The target is a phage tail fiber assembly protein from Yersinia.

Target sequence: MKINILDIHGFYLEDHVEGATPDNWTADLVGNGYYKAQYQGAIKNSETGEWTGGTWVETGGLSPEDIDILKGSLLASSNLEKASLMSHASDMIGAITDEIEGLEDSEEDVPANLRSDLKAWKQYRVKVKNVDVSLAPNIEWPVSPDAVLTEA

Starting minibinder sequence: SKLEKMKEIVEKEVEKFVKKFREKSKELSKEEGLELFAKKLSKLFEKISKKFPDSSERTNALIMVVISIAEHGFSHDFLKIAIELYDKIVAQQ

This is the structural model for those sequences.
């Protein structure tokens, strides 16, 4: 019968299948998904060493090794998003500039909204360029001119 | 704020995910547990992506999922899967 060995405070130590019964153990297996699990609220049978009626609680935090990996992923993905927003803003600026030039070359009036849209996209691109990705996940991304138009 | 509301939504969903995963994986081997974790986490990422379809908001929300999972305290092999799944989703855009 598989059991879990506990320390004196109820922290999970290891699985146990065979051999002498340890001083502290439970048949209520911890399973998966804990970093530092503690079997809380249990009653110990002093004759057998068995703990029963408890609940497994995670008491640890982020491991040091995983902090570094997570920081790397956050920075990398935030930089990708920043680059994507910069590229989109540049595409919009180019498209609107070409449309204005096309109208001017055809001696047609340029709608005022095209000029104001161009200004908005240029201002947006400056805001995106200035985003500090080291603030991830608490980055406040600038609102794009597309998002403003969609909500109206 | 929008970030605070997003964090609340993400934290509620992650809490439900962690509770269910720990309950369902209780008698699984580590290898079976890792497989179940990856499968269920992919569904959680998909659910969160649908709730925050804007590219910038989605990126923030998915980062918050991984951070919230890490704060619940998972062993390295589970966190590695979470980070790898996150990296794949972001790369697909």
């Amino acid at each position: 019968m598989k059991i879990n060995i506990l320390d004196i405070h109820g922290f999970y130590l290891e699985d146990h299948v065979e051999g002498a019964t340890p001083d502290n153990w439970t048949a209520d297996l911890v399973g998966n998904g804990y970093y530092k699990a503690q079997y809380q609220g249990a009653i110990k049978n002093s004759e057998t060493g068995e703990w029963t009626g408890g609940t497994w609680v995670e008491t640890g935090g982020l491991s040091p090794e995983d902090i570094d990996i997570l920081k790397g992923s956050l920075l990398a993905s935030s930089n990708l998003e920043k680059a994507s927003l910069m590229s989109h803003a540049s595409d919009m600026i180019g498209a609107i500039t070409d449309e204005i030039e096309g109208l001017e070359d055809s001696e047609e009036d340029v709608p005022a909204n095209l000029r104001s849209d161009l200004k908005a996209w240029k201002q947006y691109r400056v805001k995106v360029k200035n985003v500090d990705v080291s603030l991830a996940p608490n980055i406040e991304w600038p609102v794009s001119p597309d998002a403003v138009l969609t909500e109206a | 704020s929008k970030l605070e509301k997003m964090k609340e939504i993400v934290e509620k969903e992650v809490e439900k995910f962690v509770k269910k995963f720990r309950e369902k994986s209780k008698e699984l081997s580590k290898e079976e547990g890792l497989e179940l974790f990856a499968k269920k986490l992919s569904k959680l990422f998909e659910k969160i992506s649908k709730k925050f379809p804007d590219s910038s908001e989605r990126t923030n929300a998915l980062i918050m999922v991984v951070i919230s999972i890490a704060e619940h305290g998972f062993s390295h092999d589970f966190l590695k899967i979470a980070i790898e799944l996150y990296d794949k989703i972001v790369a697909q855009q």

All structures and outcomes here are computed predictions, with no laboratory measurement behind them.

## Mutant 1: Ser25

Consider arginine in place of Ser25, in the binder's first helix. Does it raise, lower, or preserve predicted binding relative to the starting design, our baseline?

Result: Lowers it sharply, and the change is dropped. Ser25 rests against target Asn32 and hydrogen-bonds to it through its own backbone. The mutant cannot be placed reliably on the target, so its contacts are unknown, but arginine may be too large for this spot.

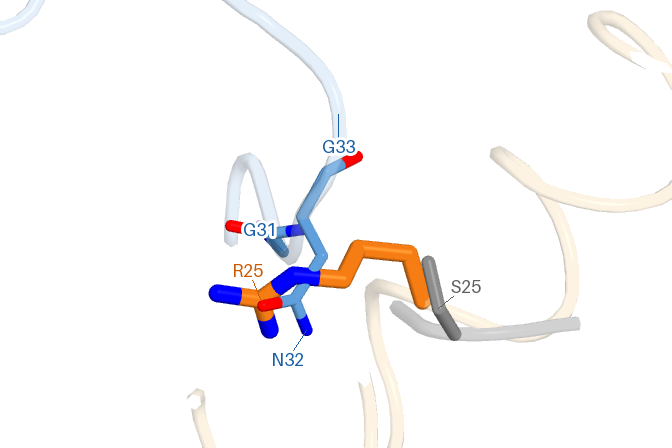
Arginine (orange) in place of Ser25 (gray), overlaid on the baseline pose, with target Gly31, Asn32 and Gly33 (blue). In every panel, a dashed line is a polar contact in that particular model; the text follows the consensus of the predictions, so the two can differ.

## Mutant 2: Lys7

Is phenylalanine in place of Lys7, also in the binder's first helix, likely to harm binding?

Result: No, it is predicted to be neutral. Neither side chain makes lasting contact with the target, which probably explains why trading a charge for an aromatic ring matters so little. The baseline keeps lysine.

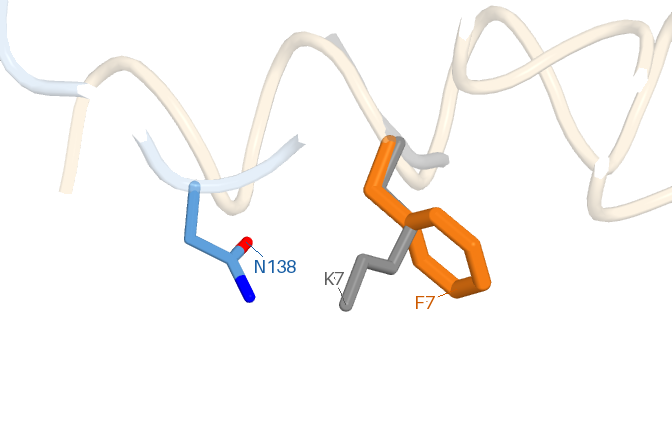
Phenylalanine in place of Lys7, with target Asn138.

## Mutant 3: Lys26

Would you expect tyrosine in place of Lys26, in the loop after the first helix, to help this binder engage the target?

Result: No, it is expected to hinder engagement. Lys26 forms a salt bridge with target Asp28 and a hydrogen bond to the backbone of target Leu29. Tyrosine only grazes target Leu29 and Gly31, apparently a poor return for losing the charged amine. Lysine stays.

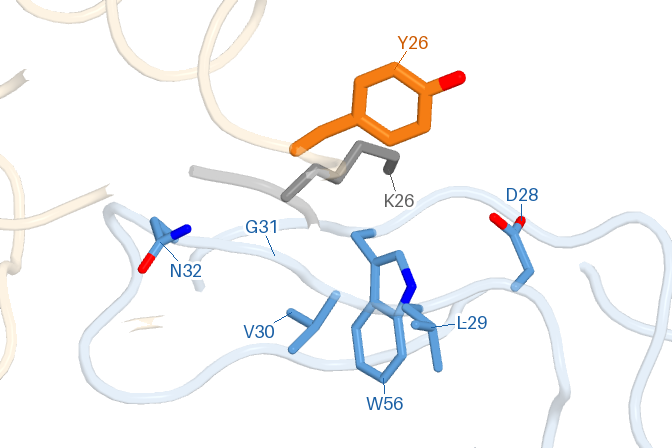
Tyrosine in place of Lys26, with target Asp28 through Asn32 and Trp56.

## Mutant 4: Lys80 and Tyr86

This mutant has leucine in place of Lys80 and methionine in place of Tyr86, both in the binder's fourth helix. In predicted binding, is it an improvement or a regression?

Result: An improvement, and both changes enter the baseline. Lys80 has no persistent partner, while leucine brushes target Ile69. Tyr86 lies against target Ser77 and hydrogen-bonds to it, whereas methionine only skims target Ser73 and Ser77.

Elsewhere, binder Ile83 settles against target Ser73, binder Asp87 gains a hydrogen bond to target Ser77, and the backbone of binder Ser56 gains one to target Trp141. The benefit may come from this broader adjustment, but neither change can be credited alone.

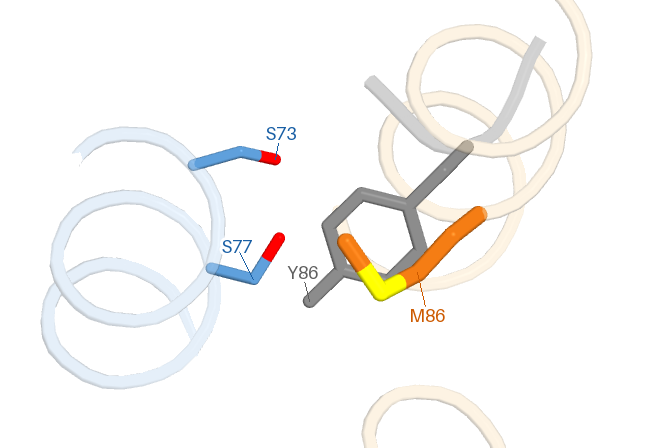
Methionine in place of Tyr86, with target Ser73 and Ser77.

## Mutant 5: His76

Consider arginine in place of His76, in the binder's fourth helix. Does predicted binding rise, fall, or hold?

Result: It falls, so histidine stays. His76 sits against target Asp66 and hydrogen-bonds to it. Arginine makes a salt bridge with that aspartate and reaches target Ile69, while binder Ser25 gains a hydrogen bond to the backbone of target Asn32. These contacts look favorable and do not explain the loss.

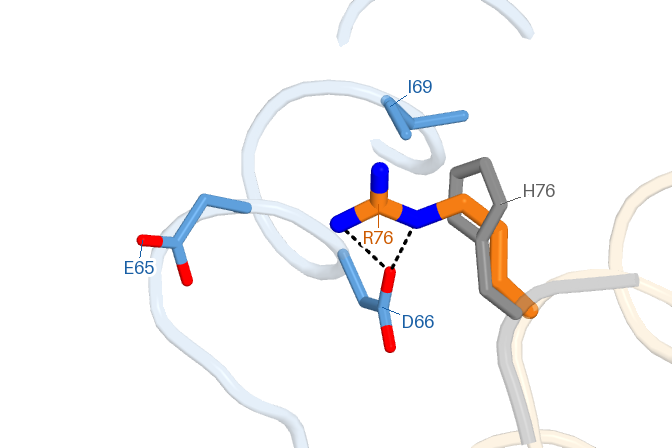
Arginine in place of His76, with target Glu65, Asp66 and Ile69.

## Mutant 6: Lys26

Is phenylalanine in place of the binder's loop residue Lys26 likely to be harmful to binding?

Result: Yes, harm is predicted, and the change is set aside. The ring makes only glancing contact with target Asp28 through Gly31 and cannot reproduce lysine's salt bridge or hydrogen bond. Tyrosine also falls short here, which suggests that this site values a positive hydrogen-bond donor over aromatic surface.

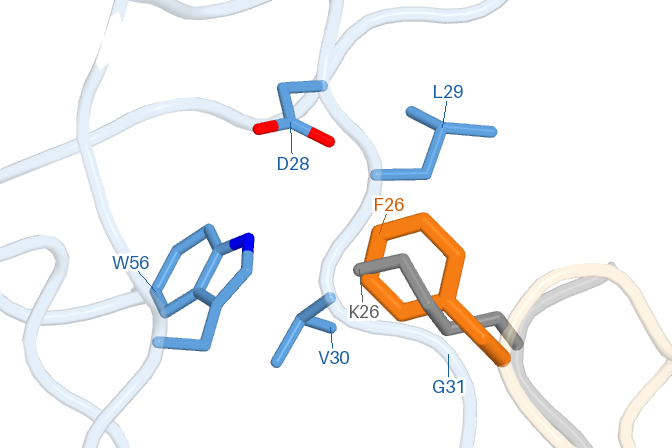
Phenylalanine in place of Lys26, with target Asp28 through Gly31 and Trp56.

## Mutant 7: Asn60

Would you expect valine in place of Asn60, in the binder's third helix, to help engagement?

Result: No, the prediction is weaker engagement. Asn60 hydrogen-bonds to target Trp141 and to the backbone of target Ile139. Valine has no polar side-chain atoms and merely brushes those residues and target Pro137. Binder Ser56 also loses its backbone bond to target Trp141, and binder Met64 its packing against target Pro137. The amide seems to anchor this region despite its hydrophobic neighbors, and it is retained.

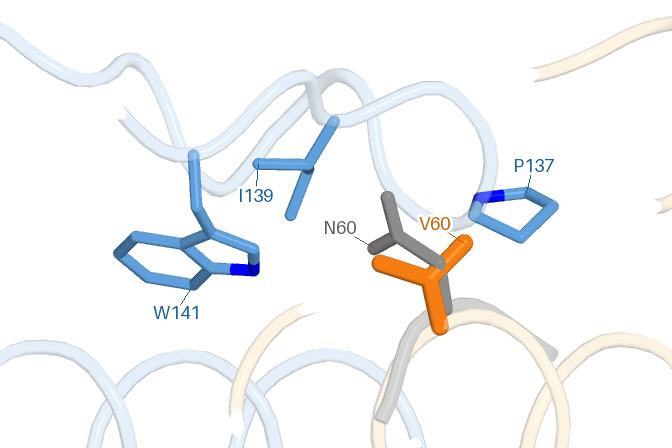
Valine in place of Asn60, with target Pro137, Ile139 and Trp141.

## Mutant 8: Ser25

In predicted binding, is threonine in place of the binder's Ser25 an improvement or a regression over the baseline?

Result: Neither; it performs on par, and serine stays. Threonine keeps the backbone hydrogen bond and packing with target Asn32 and adds a bond to that residue's backbone. Unlike arginine, it is small and carries a hydroxyl, so it plausibly fits much as serine does.

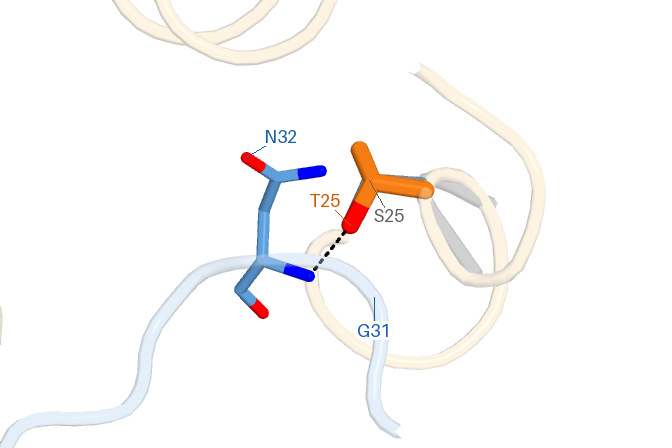
Threonine in place of Ser25, with target Gly31 and Asn32.

## Mutant 9: Ser56

Consider aspartate in place of Ser56, in the binder's third helix. Does it raise, lower, or preserve modelled binding?

Result: Preserves it, leaving the baseline unchanged. Serine's side-chain hydrogen bond to target Glu81 disappears, but the binder's backbone still bonds to target Glu81 and Trp141, and packing against the tryptophan persists. Binder Ile83 also picks up target Leu70. The backbone probably does much of the work at position 56.

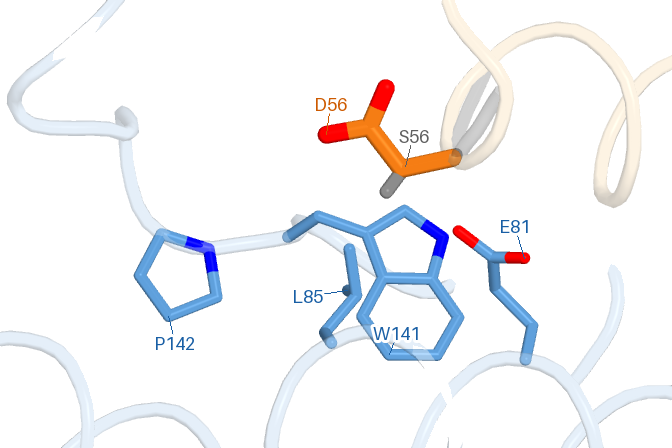
Aspartate in place of Ser56, with target Glu81, Leu85, Trp141 and Pro142.

## Mutant 10: Phe78

Is tyrosine in place of Phe78, in the binder's fourth helix, likely to hurt binding?

Result: No, the computed effect is neutral. Phenylalanine leans on target Asn32, whereas tyrosine, with its added hydroxyl, hydrogen-bonds to it. Binder Arg22 meanwhile stops packing against target Gly33. The new bond may simply offset the lost packing, and phenylalanine remains.

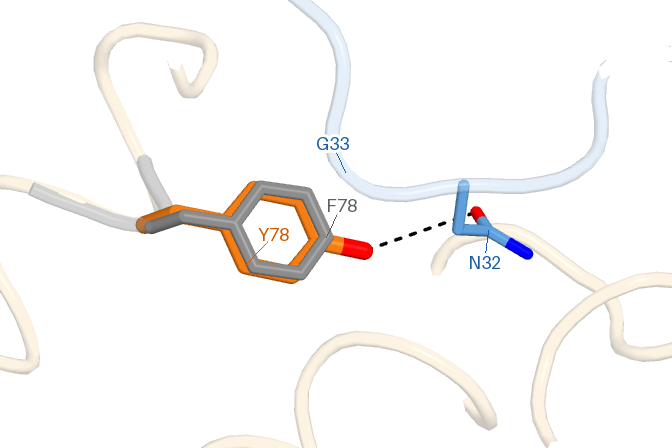
Tyrosine in place of Phe78, with target Asn32 and Gly33.

## Mutant 11: Arg22

Would you expect leucine in place of Arg22, in the first helix, to help the binder engage the target?

Result: No, predicted engagement seems unaffected. Leucine keeps arginine's packing against target Tyr34 but gives up its contacts with target Gly33, including a hydrogen bond to the backbone. Binder Phe21 also leaves that glycine, and binder Lys26 loses its bond to target Leu29.

In exchange, binder Ser75 and Phe78 engage target Gly33, and binder Leu79 meets target Leu62. The interface appears to redistribute its contacts at little cost. Arginine stays.

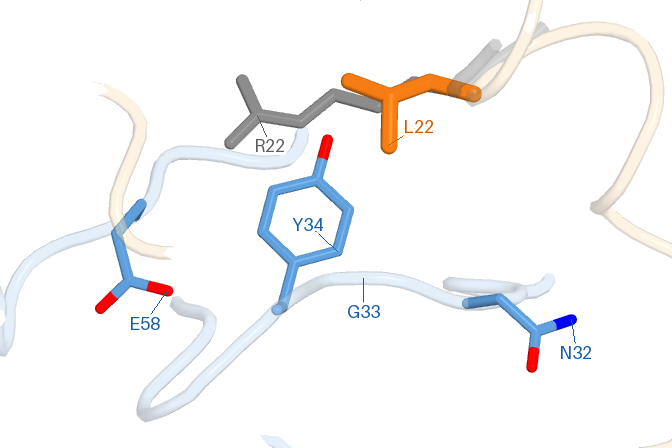
Leucine in place of Arg22, with target Asn32, Gly33, Tyr34 and Glu58.

## Mutant 12: Leu3 and Ser25

Take lysine in place of Leu3 together with glutamate in place of Ser25, both in the binder's first helix. Is this an improvement or a regression in predicted binding?

Result: A large regression, and both changes are discarded. In the baseline, these positions lie against target Asn138 and Asn32, respectively; the mutant yields no trustworthy bound arrangement. Crowding at position 25 would fit the arginine and threonine results, but a contribution from the new lysine cannot be excluded.

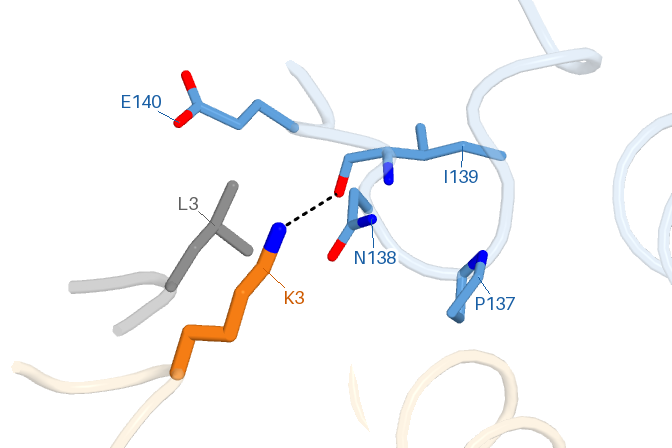
Lysine in place of Leu3, with target Pro137 through Glu140.

## Mutant 13: Gly73

Consider glutamate in place of Gly73, in the loop between the binder's third and fourth helices. Is predicted binding raised, lowered, or preserved?

Result: Preserved, and glycine is kept. Its main-chain hydrogen bond with target Tyr35 goes, and glutamate lies against the like-charged target Glu58. Binder Phe21 and Arg22 also lose contact with target Gly33. However, binder Ser75 now bonds to that glycine, and binder Ser75 and His76 engage target Tyr35, which may compensate.

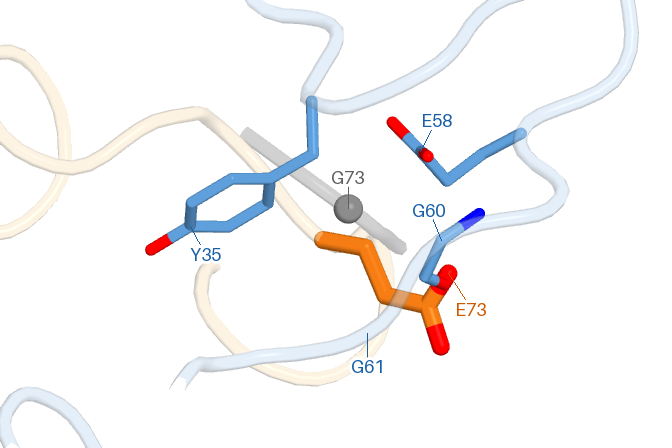
Glutamate in place of Gly73, with target Tyr35, Glu58, Gly60 and Gly61.

## Mutant 14: Leu3 and Lys30

Is threonine in place of Leu3, combined with leucine in place of Lys30 in the binder's second helix, likely to harm binding?

Result: No, the pair is predicted to be neutral, and neither is adopted. At position 3, packing against target Asn138 gives way to faint contact with target Asn138 and Glu140. Position 30 only grazes target Asn32 with either side chain, and binder Ala70 parts from target Leu62. These contacts appear to contribute little.

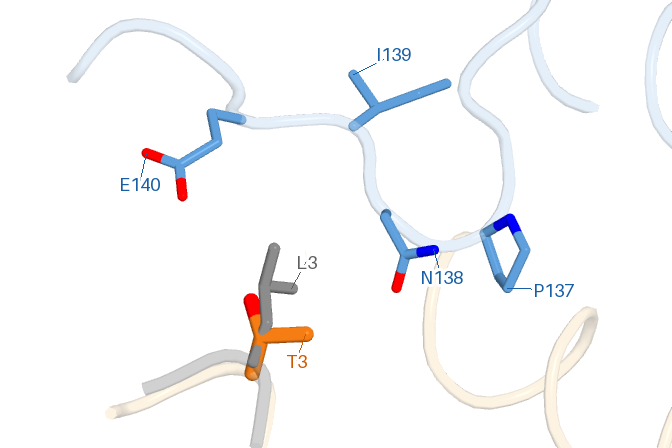
Threonine in place of Leu3, with target Pro137 through Glu140.

## Mutant 15: Ile63

Would you expect glutamine in place of Ile63, in the third helix, to help this binder engage the target?

Result: Yes, it is predicted to help greatly, and it joins the baseline. Isoleucine nestles against target Leu74 and Pro137. Glutamine preserves that packing and adds hydrogen bonds to target Ser77, Ser78 and the backbone of Leu74.

Its methylene groups can supply nonpolar contact while its amide satisfies polar groups that isoleucine cannot. This apparently outweighs the hydrogen bonds lost from binder Ser56 to target Trp141 and from binder Asp87 to target Ser77.

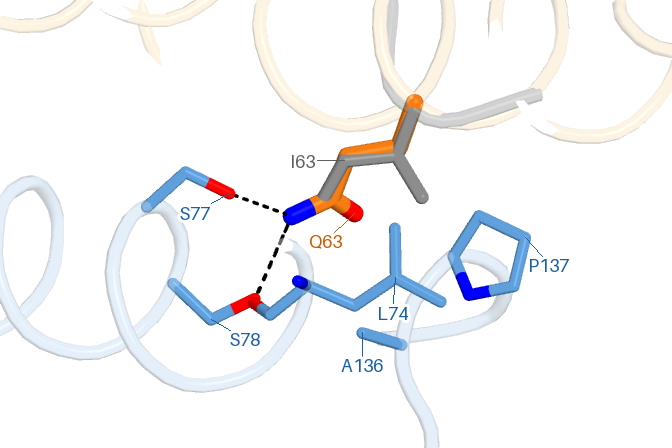
Glutamine in place of Ile63, with target Leu74, Ser77, Ser78, Ala136 and Pro137.

## Mutant 16: Gln63

In modelled binding, is lysine in place of the binder's Gln63 an improvement or a regression over the new baseline?

Result: A large regression, so glutamine stays. Lysine still lies against target Leu74 and Pro137 and bonds to target Ser78, but loses the hydrogen bonds to target Ser77 and the Leu74 backbone. Binder Ser55 and Ser56 also lose bonds to target Glu81, as does binder Asn60 to target Trp141.

An amide both donates and accepts hydrogen bonds, whereas lysine's amine only donates and is costly to shield from water. That mismatch may unsettle the neighboring contacts.

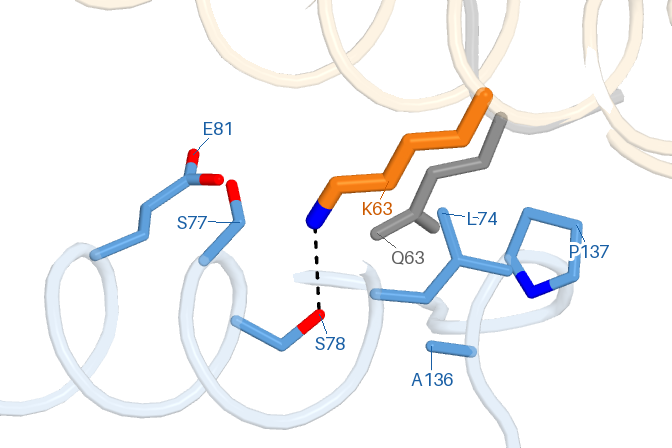
Lysine in place of Gln63, with target Leu74, Ser77, Ser78, Glu81 and Pro137.

## Mutant 17: Ser75

Consider glutamate in place of Ser75, in the loop before the binder's fourth helix. Does it raise, lower, or preserve predicted binding?

Result: Raises it, and the change is carried forward. Serine only skims target Tyr34 and Tyr35, while glutamate forms a backbone-to-backbone hydrogen bond with target Tyr34. Binder Ala70 loses its packing against target Leu62. Since the new bond involves no side-chain atoms, glutamate may act indirectly, by influencing how the loop sits.

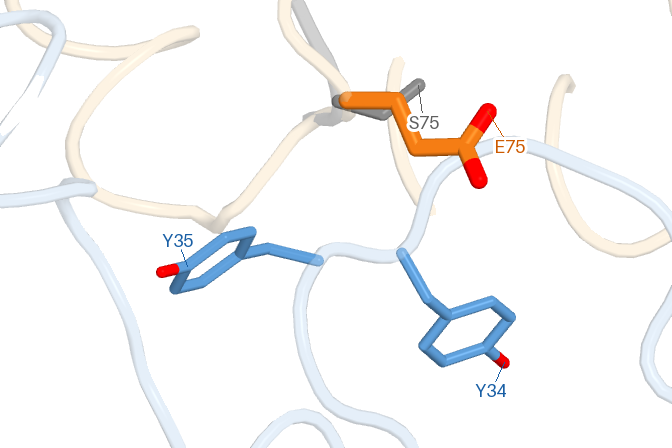
Glutamate in place of Ser75, with target Tyr34 and Tyr35.

## Mutant 18: Leu79

Is serine in place of Leu79, in the binder's fourth helix, likely to be harmful to binding?

Result: No, it is expected to be neutral, and leucine remains. Packing against target Asp66 becomes a hydrogen bond, a natural pairing of hydroxyl and carboxylate. Binder His76 gains contact with target Glu65, and binder Ile83 switches from target Ser73 to Leu70. The exchanges seem to balance.

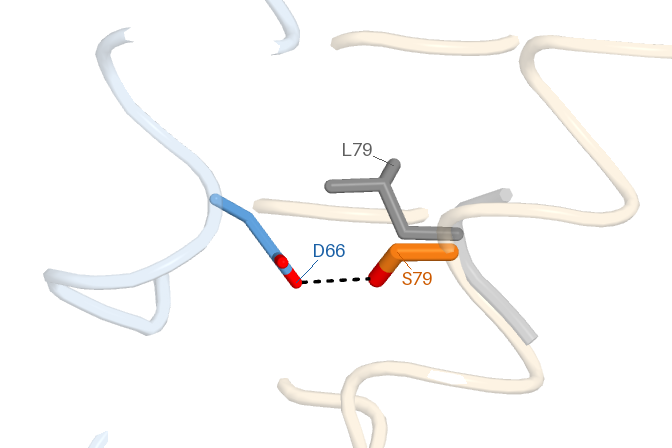
Serine in place of Leu79, with target Asp66.

## The resulting design

The best design overall is mutant 17, with glutamine in place of Ile63, glutamate in place of Ser75, leucine in place of Lys80 and methionine in place of Tyr86. Its predicted binding is far better than that of the starting design, and its interface is modelled with confidence.

Final sequence: SKLEKMKEIVEKEVEKFVKKFREKSKELSKEEGLELFAKKLSKLFEKISKKFPDSSERTNALQMVVISIAEHGFEHDFLLIAIELMDKIVAQQ

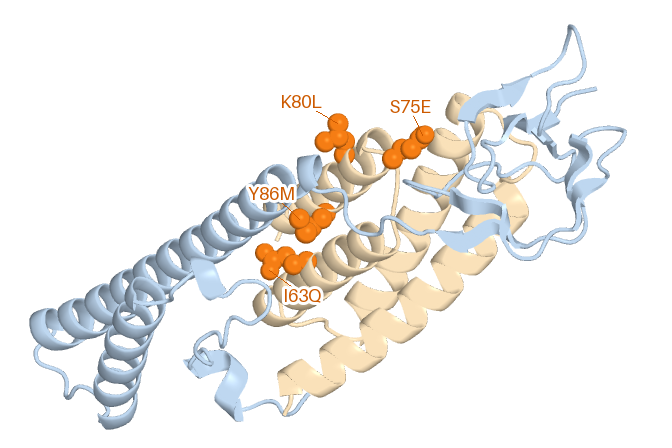
The final complex, with the target in pale blue, the binder in pale orange and the side chains that differ from the start as orange spheres.

## What this target wants

The predictions favor neutral amides on the binder's third helix. Gln63 combines packing against target Leu74 and Pro137 with hydrogen bonds to target Ser77 and Ser78, while binder Asn60 engages target Ile139 and Trp141.

Along the target loop from Asp28 to Tyr35, they favor a small hydroxyl side chain at binder position 25, lysine at 26 opposite target Asp28, and glutamate at 75, where the backbones pair. On the binder's fourth helix, they favor His76 opposite target Asp66, and Leu80 with Met86 as a pair. Binder positions 3, 7, 22, 30, 56, 73, 78 and 79 each tolerate an alternative without predicted gain.

The predictions argue against long, charged side chains at binder position 25, aromatic rings at 26, valine at 60, lysine at 63 and arginine at 76.